Tuning a minibinder against a hydrophobin

The target is a hydrophobin from Puccinia graminis f. sp. tritici.

Target sequence: MKLSTTSFGIPMVILLFQLQASQVASFGCVNAGQDFPYPHCASKVRQESYSDGERIDVVDLIAAPWNGDFHYCDKDPFKTEACCKTDNPEFSVTKLILPDICHRPDGTRLLLN

Starting binder: QSKYIEERIKALIKRVESSESVSEATKRILIGFLRELLKKLKKKSVSESYAEIALEAAQKILEESQ

The predicted pose of the binder on its target:
Amino acid sequence: MKLSTTSFGIPMVILLFQLQASQVASFGCVNAGQDFPYPHCASKVRQESYSDGERIDVVDLIAAPWNGDFHYCDKDPFKTEACCKTDNPEFSVTKLILPDICHRPDGTRLLLN
Amino acid sequence: QSKYIEERIKALIKRVESSESVSEATKRILIGFLRELLKKLKKKSVSESYAEIALEAAQKILEESQ
Repeated sequence: MKLSTTSFGIPMVILLFQLQASQVASFGCVNAGQDFPYPHCASKVRQESYSDGERIDVVDLIAAPWNGDFHYCDKDPFKTEACCKTDNPEFSVTKLILPDICHRPDGTRLLLN
Repeated sequence: QSKYIEERIKALIKRVESSESVSEATKRILIGFLRELLKKLKKKSVSESYAEIALEAAQKILEESQ
């Protein structure tokens, strides 16, 4: 009774198993919040000059690579797992703005220091 | 068209500049970010969809400070 079976025949049971087996679409982002579905890898905080003399803490993000089974973040400096609002494959934001664009996979705001 | 998003970014910069509830350090960070975003959007080095998300995140920070 664990499977939600309908009155459909054997083809529906096979389809149901295929649907369960194909849930590799999320790099832990299933718990990040509905607005944060896109797996990324965040860099360490770095400084960048945006205006005359102003040095701003910036974080770079890349789309999390896929190994056929799951997304992962194992390439320096992009070691931090993130779940972001955008599917843009590469972007940078200030440390100040980052928590409103990306969450951790557990759904907490992505605060870096 | 990206011109609409550019005008929203410019308007938000003015709102940040005139805010009395946001610290000067936070103003500099937000204005610097929004100016860079505007520059990248004009150069087409970021998408309009990303620019809108980034703009809305900056706007949320301003609104939460009030």

Every structure and outcome here comes from a predictive model, and none has been measured.

Trial 1. Hypothetically, would Gly32Leu make the starting binder worse or better at binding the target?

Prediction: Neither. Glycine, in the binder's second helix, only grazes target Tyr50, whereas leucine reaches target Tyr50, Glu54 and Ile56. The extra contact brings no clear benefit, so the starting design remains the current lead.

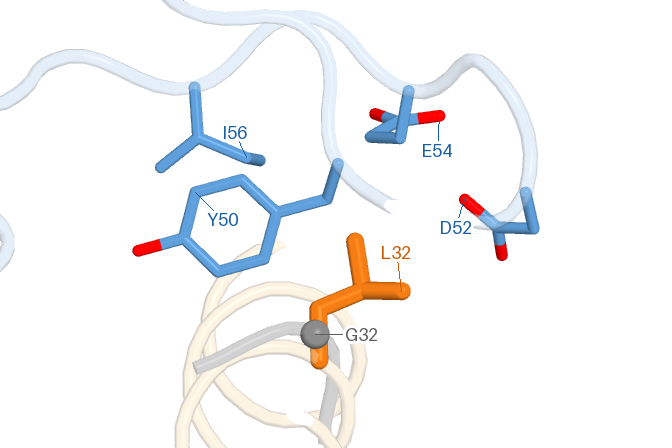
Gly32Leu near target Tyr50, Glu54 and Ile56, with the old side chain gray, the new one orange and target residues blue. In every panel, a dashed line is a polar contact in that particular model; some don't hold up in repeat predictions, and the text doesn't count them.

Trial 2. What is the effect of Leu30His on binding?

Prediction: Strongly negative. Binder Leu30 rests against Leu96 and Ile97 on a target helix. With histidine, the model finds no reliable placement for the binder, probably because a polar ring suits this greasy patch poorly.

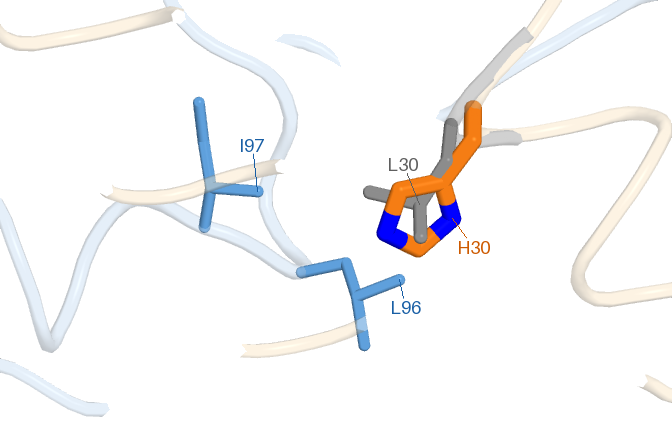
Leu30His beside target Leu96 and Ile97.

Trial 3. Is it true that Ala57Pro would leave binding unaffected?

Prediction: No, binding would drop sharply. Ala57, in the binder's third helix, lies against target Ile101, and the proline variant has no convincing bound arrangement. Proline cannot donate a backbone hydrogen bond and may distort the helix where it meets the target.

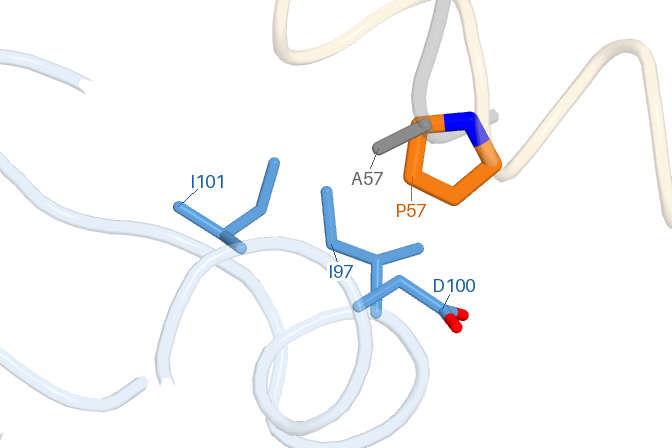
Ala57Pro with target Ile97, Asp100 and Ile101.

Trial 4. Would Ile29Leu+Leu30Ile+Phe33Glu make the binder worse or better?

Prediction: Much worse. In the current lead, Ile29 touches target Ile56, Thr94 and Leu96, Leu30 touches target Leu96 and Ile97, and Phe33 covers target Val93, Thr94 and Ile97. The variant cannot be placed with confidence. Putting charged glutamate on that largely nonpolar surface is the likeliest cause, though the milder swaps may contribute.

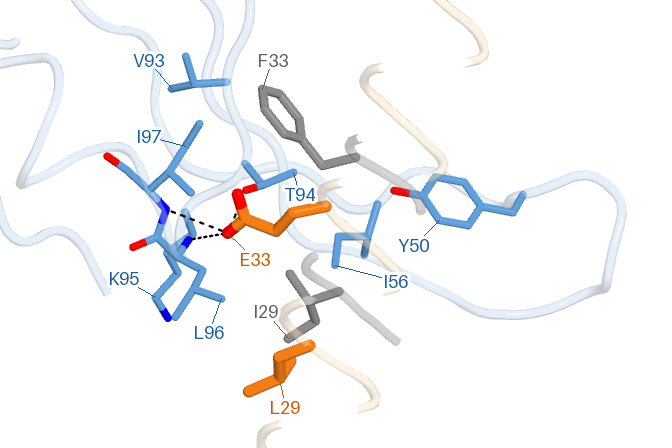
Phe33Glu and Ile29Leu near target Ile56, Val93, Thr94, Leu96 and Ile97.

Trial 5. How does Ala54Arg affect binding?

Prediction: Very negatively. Binder Ala54 only brushes target Ile101, and with arginine no dependable complex emerges. A long, charged side chain is presumably hard to accommodate among the hydrophobic target residues nearby.

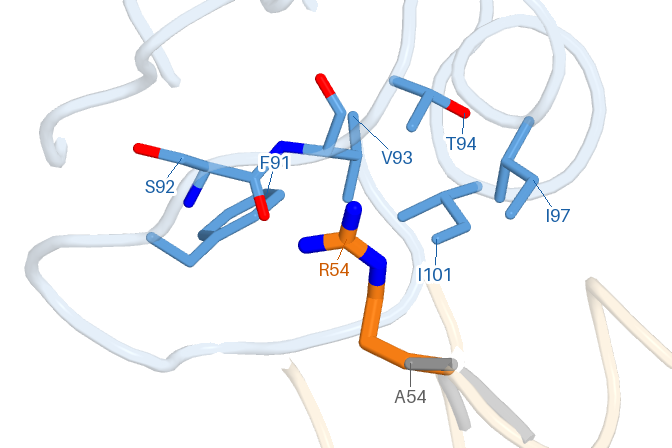
Ala54Arg, overlaid on the earlier design's pose, with target Phe91, Val93, Ile97 and Ile101.

Trial 6. Would binding be unaffected by Tyr50Arg in the binder?

Prediction: No, it would fall steeply. The tyrosine leans on target Phe91 and hydrogen bonds to the backbone of target Ser92. Arginine leaves the binder's position uncertain. It can also donate hydrogen bonds, but its charge may be a poor substitute for an aromatic ring here.

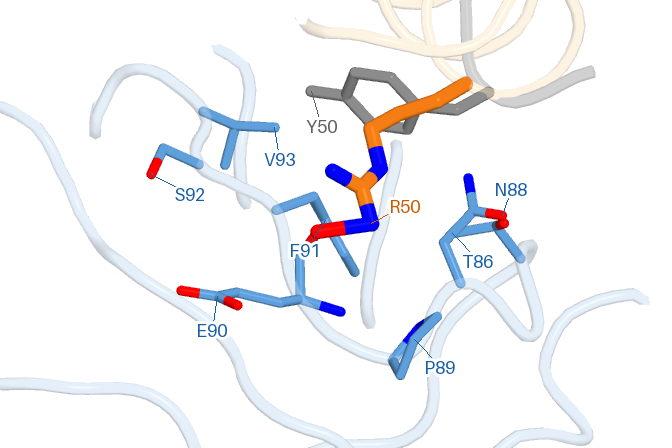
Binder Tyr50Arg near target Thr86, Phe91 and Ser92.

Trial 7. Would Tyr50Phe make the binder worse or better?

Prediction: Better. Removing the hydroxyl gives up the hydrogen bond to target Ser92, but the ring keeps target Phe91 and now also meets Thr86 and Val93. Elsewhere, binder Leu30 loses touch with target Ile97. The fit of the ring appears to matter more than the hydrogen bond. This variant becomes the current lead.

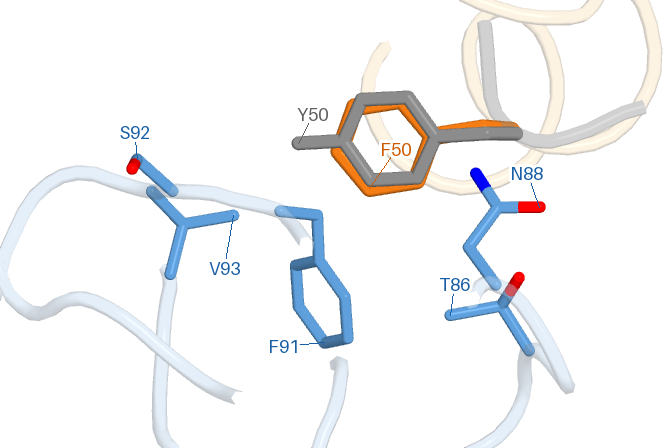
Binder Tyr50Phe with target Thr86, Phe91, Ser92 and Val93.

Trial 8. What does Glu36Asn+Phe50Met+Ile53Lys do to binding?

Prediction: It weakens it greatly. In the current lead, Glu36 touches target Tyr50 and hydrogen bonds to target Ser51, Phe50 sits against target Thr86, Phe91 and Val93, and Ile53 meets target Lys85, Thr86 and Ile101. The variant yields no trustworthy pose. Losing the ring could hurt, as could placing lysine beside target Lys85, but the effects cannot be separated.

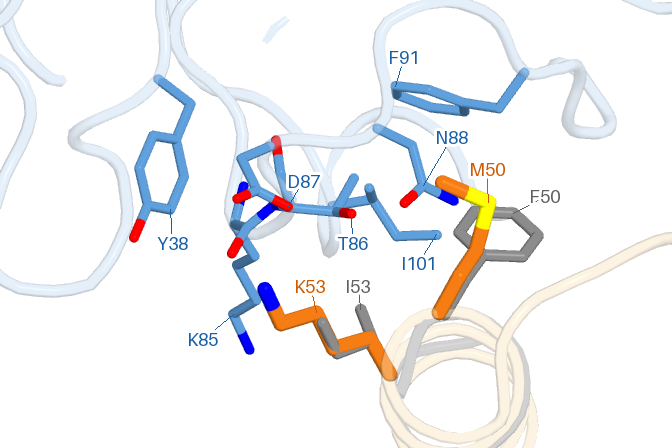
Phe50Met and Ile53Lys, overlaid on the earlier design's pose, near target Lys85, Thr86, Phe91 and Ile101.

Trial 9. Is it true that Ile61Val would leave binding unchanged?

Prediction: No, binding would rise. Valine is one carbon smaller, yet keeps isoleucine's contacts with target Leu96 and Ile97. Binder Ala57 and Lys60 now press against target Asp100, suggesting that the third helix settles closer, although binder Glu64 also nears that like-charged residue. Val61 joins Phe50 in the current lead.

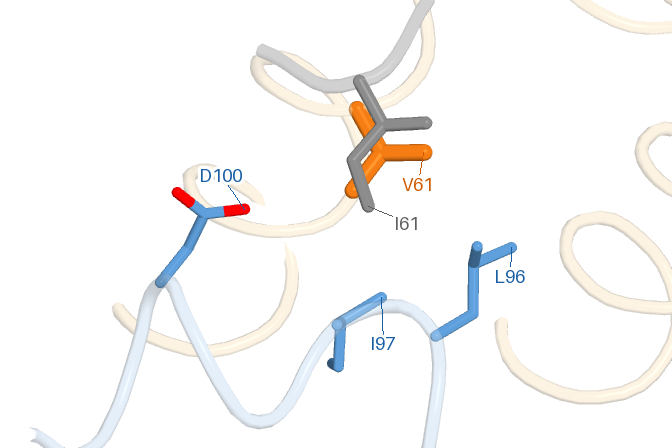
Ile61Val beside target Leu96, Ile97 and Asp100.

Trial 10. Hypothetically, would Gly32Pro make the binder worse or better?

Prediction: Neither. Where glycine skims target Tyr50, proline contacts target Tyr50, Glu54 and Ile56, while binder Phe50 loses target Thr86. The contacts do not explain why this helical position tolerates proline. The current lead keeps its glycine.

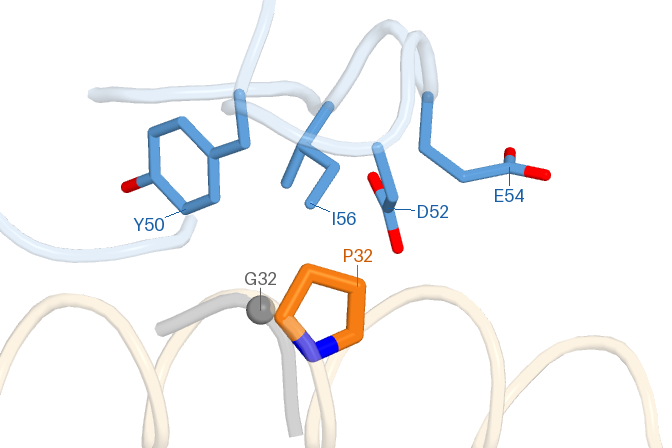
Gly32Pro near target Tyr50, Glu54 and Ile56.

Trial 11. What is the effect of Gly32Leu+Ala54Met+Ala58Ser on binding?

Prediction: Positive. Leu32 lies against target Tyr50 and Ile56. Met54 reaches target Phe91, Val93 and Ile101, where alanine only grazed Ile97 and Ile101. Ser58, like the alanine before it, scarcely meets target Ile97. Binder Phe50 trades target Val93 for Asn88, and binder Ala57 loses target Ile97.

Flexible, nonpolar methionine filling a hydrophobic hollow is a plausible explanation, especially as Gly32Leu alone was neutral earlier. Still, no variant isolates it, and all three mutations pass into the current lead.

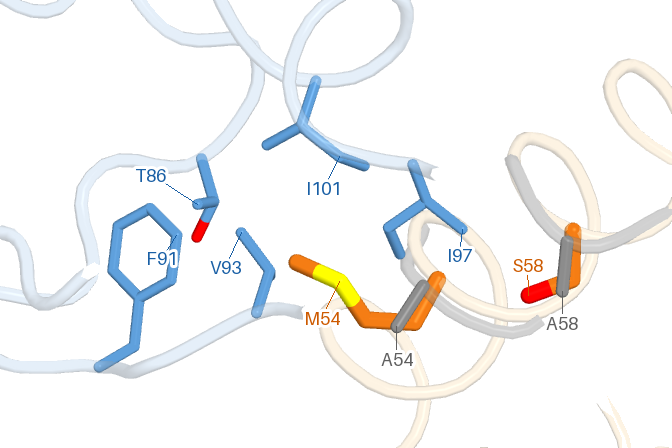
Ala54Met and Ala58Ser with target Phe91, Val93, Ile97 and Ile101.

Trial 12. Would Ile5Met+Ile29Val+Glu36Ala leave binding unaffected?

Prediction: Yes, essentially. Binder positions 5 and 36 make no lasting contact with the target before or after. Val29 retains isoleucine's contacts with target Ile56, Thr94 and Leu96, so a smaller branched side chain seems sufficient. The current lead stays as it is.

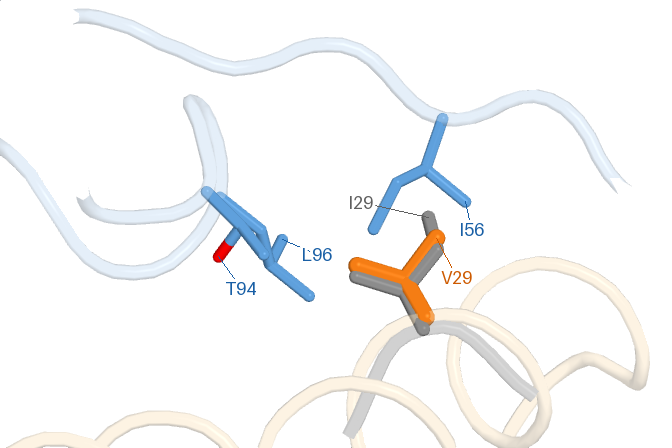
Ile29Val beside target Ile56, Thr94 and Leu96.

Trial 13. Would Arg28Glu+Phe33His+Glu64Gln make the binder worse or better?

Prediction: Worse. Binder Arg28 forms a salt bridge with target Glu54, and glutamate replaces it with a pairing of like charges. His33 keeps target Thr94 and Ile97 but loses phenylalanine's contact with Val93. Gln64 removes a negative charge near target Asp100 and makes only faint contact with target Asp100 and Arg109. Any relief there seems outweighed by one or both of the other mutations.

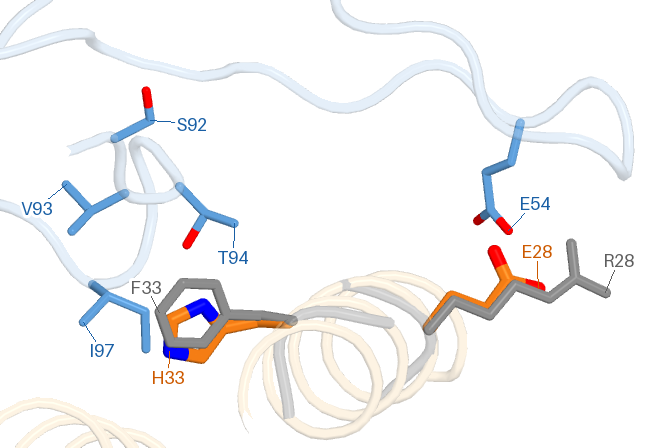
Phe33His and Arg28Glu with target Glu54, Val93, Thr94 and Ile97.

Trial 14. What is the effect of Met54Trp on binding?

Prediction: Strongly negative. Tryptophan contacts target Ile97 but gives up methionine's contacts with Phe91, Val93 and Ile101, and binder Phe50 loses target Asn88. Binder Ile53 and Ala57 pick up target Ile101 and Ile97, respectively, without rescuing the design. The rigid double ring is probably too bulky for the hollow.

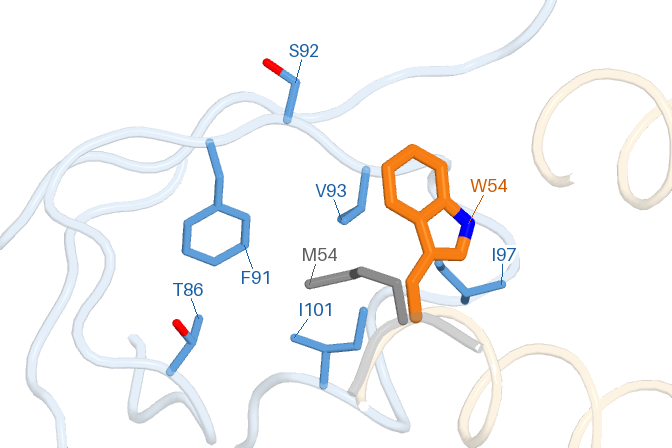
Met54Trp near target Phe91, Val93, Ile97 and Ile101.

Trial 15. Is it true that Thr26Leu+Ile29Lys+Val61Phe would leave binding unaffected?

Prediction: No, binding would drop. Leu26 meets target Leu96 more fully than threonine does, and Phe61 keeps valine's contacts with target Leu96 and Ile97. Lys29, however, holds target Ile56 while losing Thr94 and Leu96, and binder Leu30 also loses target Leu96. The new charge at 29 or the extra bulk at 26 and 61 could be unsettling this patch.

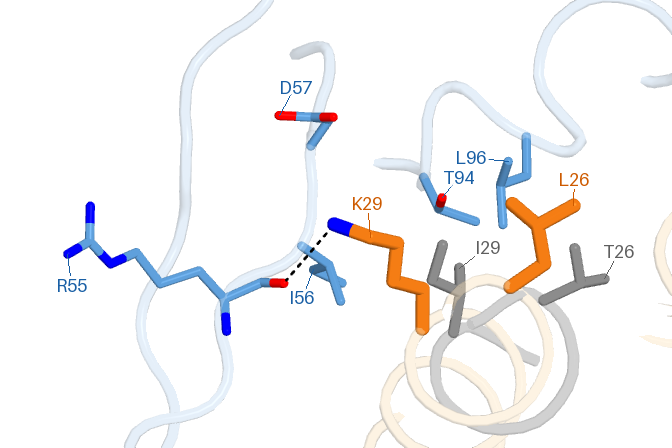
Ile29Lys and Thr26Leu with target Ile56, Thr94 and Leu96.

Trial 16. Would Leu32Gln+Met54Glu+Val61Gln make the binder worse or better?

Prediction: Far worse. In the current lead, Leu32 contacts target Tyr50 and Ile56, Met54 contacts target Phe91, Val93 and Ile101, and Val61 contacts target Leu96 and Ile97. With all three made polar or charged, the model cannot settle on a complex. Burying such groups is probably costly, though no single mutation can be blamed.

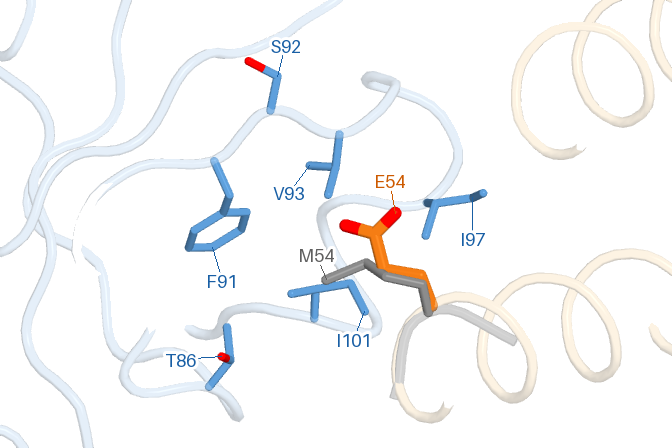
Binder Met54Glu among target Phe91, Val93, Ile97 and Ile101.

The best design overall comes from trial 11 and carries Gly32Leu+Tyr50Phe+Ala54Met+Ala58Ser+Ile61Val. It is predicted to bind far better than the starting design, with a confidently modelled interface.

Final binder: QSKYIEERIKALIKRVESSESVSEATKRILILFLRELLKKLKKKSVSESFAEIMLEASQKVLEESQ

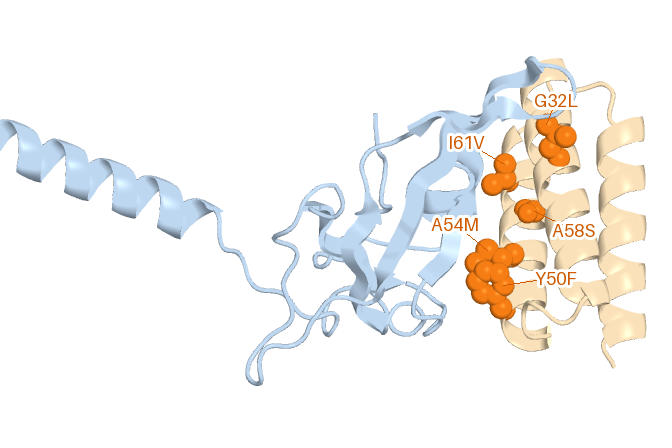
The final complex, with the target pale blue, the binder pale orange and side chains that differ from the start as orange spheres.

The predictions favor a binder whose second and third helices cover the target's hydrophobic surface with closely fitting nonpolar side chains. On the second helix, that means isoleucine or valine at 29 against target Ile56, Thr94 and Leu96, Leu30 against target Leu96, and Phe33 over target Val93, Thr94 and Ile97. Position 32 is more forgiving, accepting glycine, leucine or proline.

On the third helix, they favor phenylalanine over tyrosine at 50, beside target Phe91, and valine over isoleucine at 61, beside target Leu96 and Ile97. The best design also has Ile53 against target Lys85 and Thr86, flexible Met54 reaching target Phe91, Val93 and Ile101, and small Ala57 against target Ile101. Binder Arg28 and Lys60 form salt bridges with target Glu54 and Asp100, though neither was tested alone.

The clearest things to avoid, according to the predictions, are histidine at 30, arginine at 50 or 54, tryptophan at 54 and proline at 57. Combined mutations also caution against charged or polar side chains at 29, 33, 53 and 61, and against an acid at 28 or 54.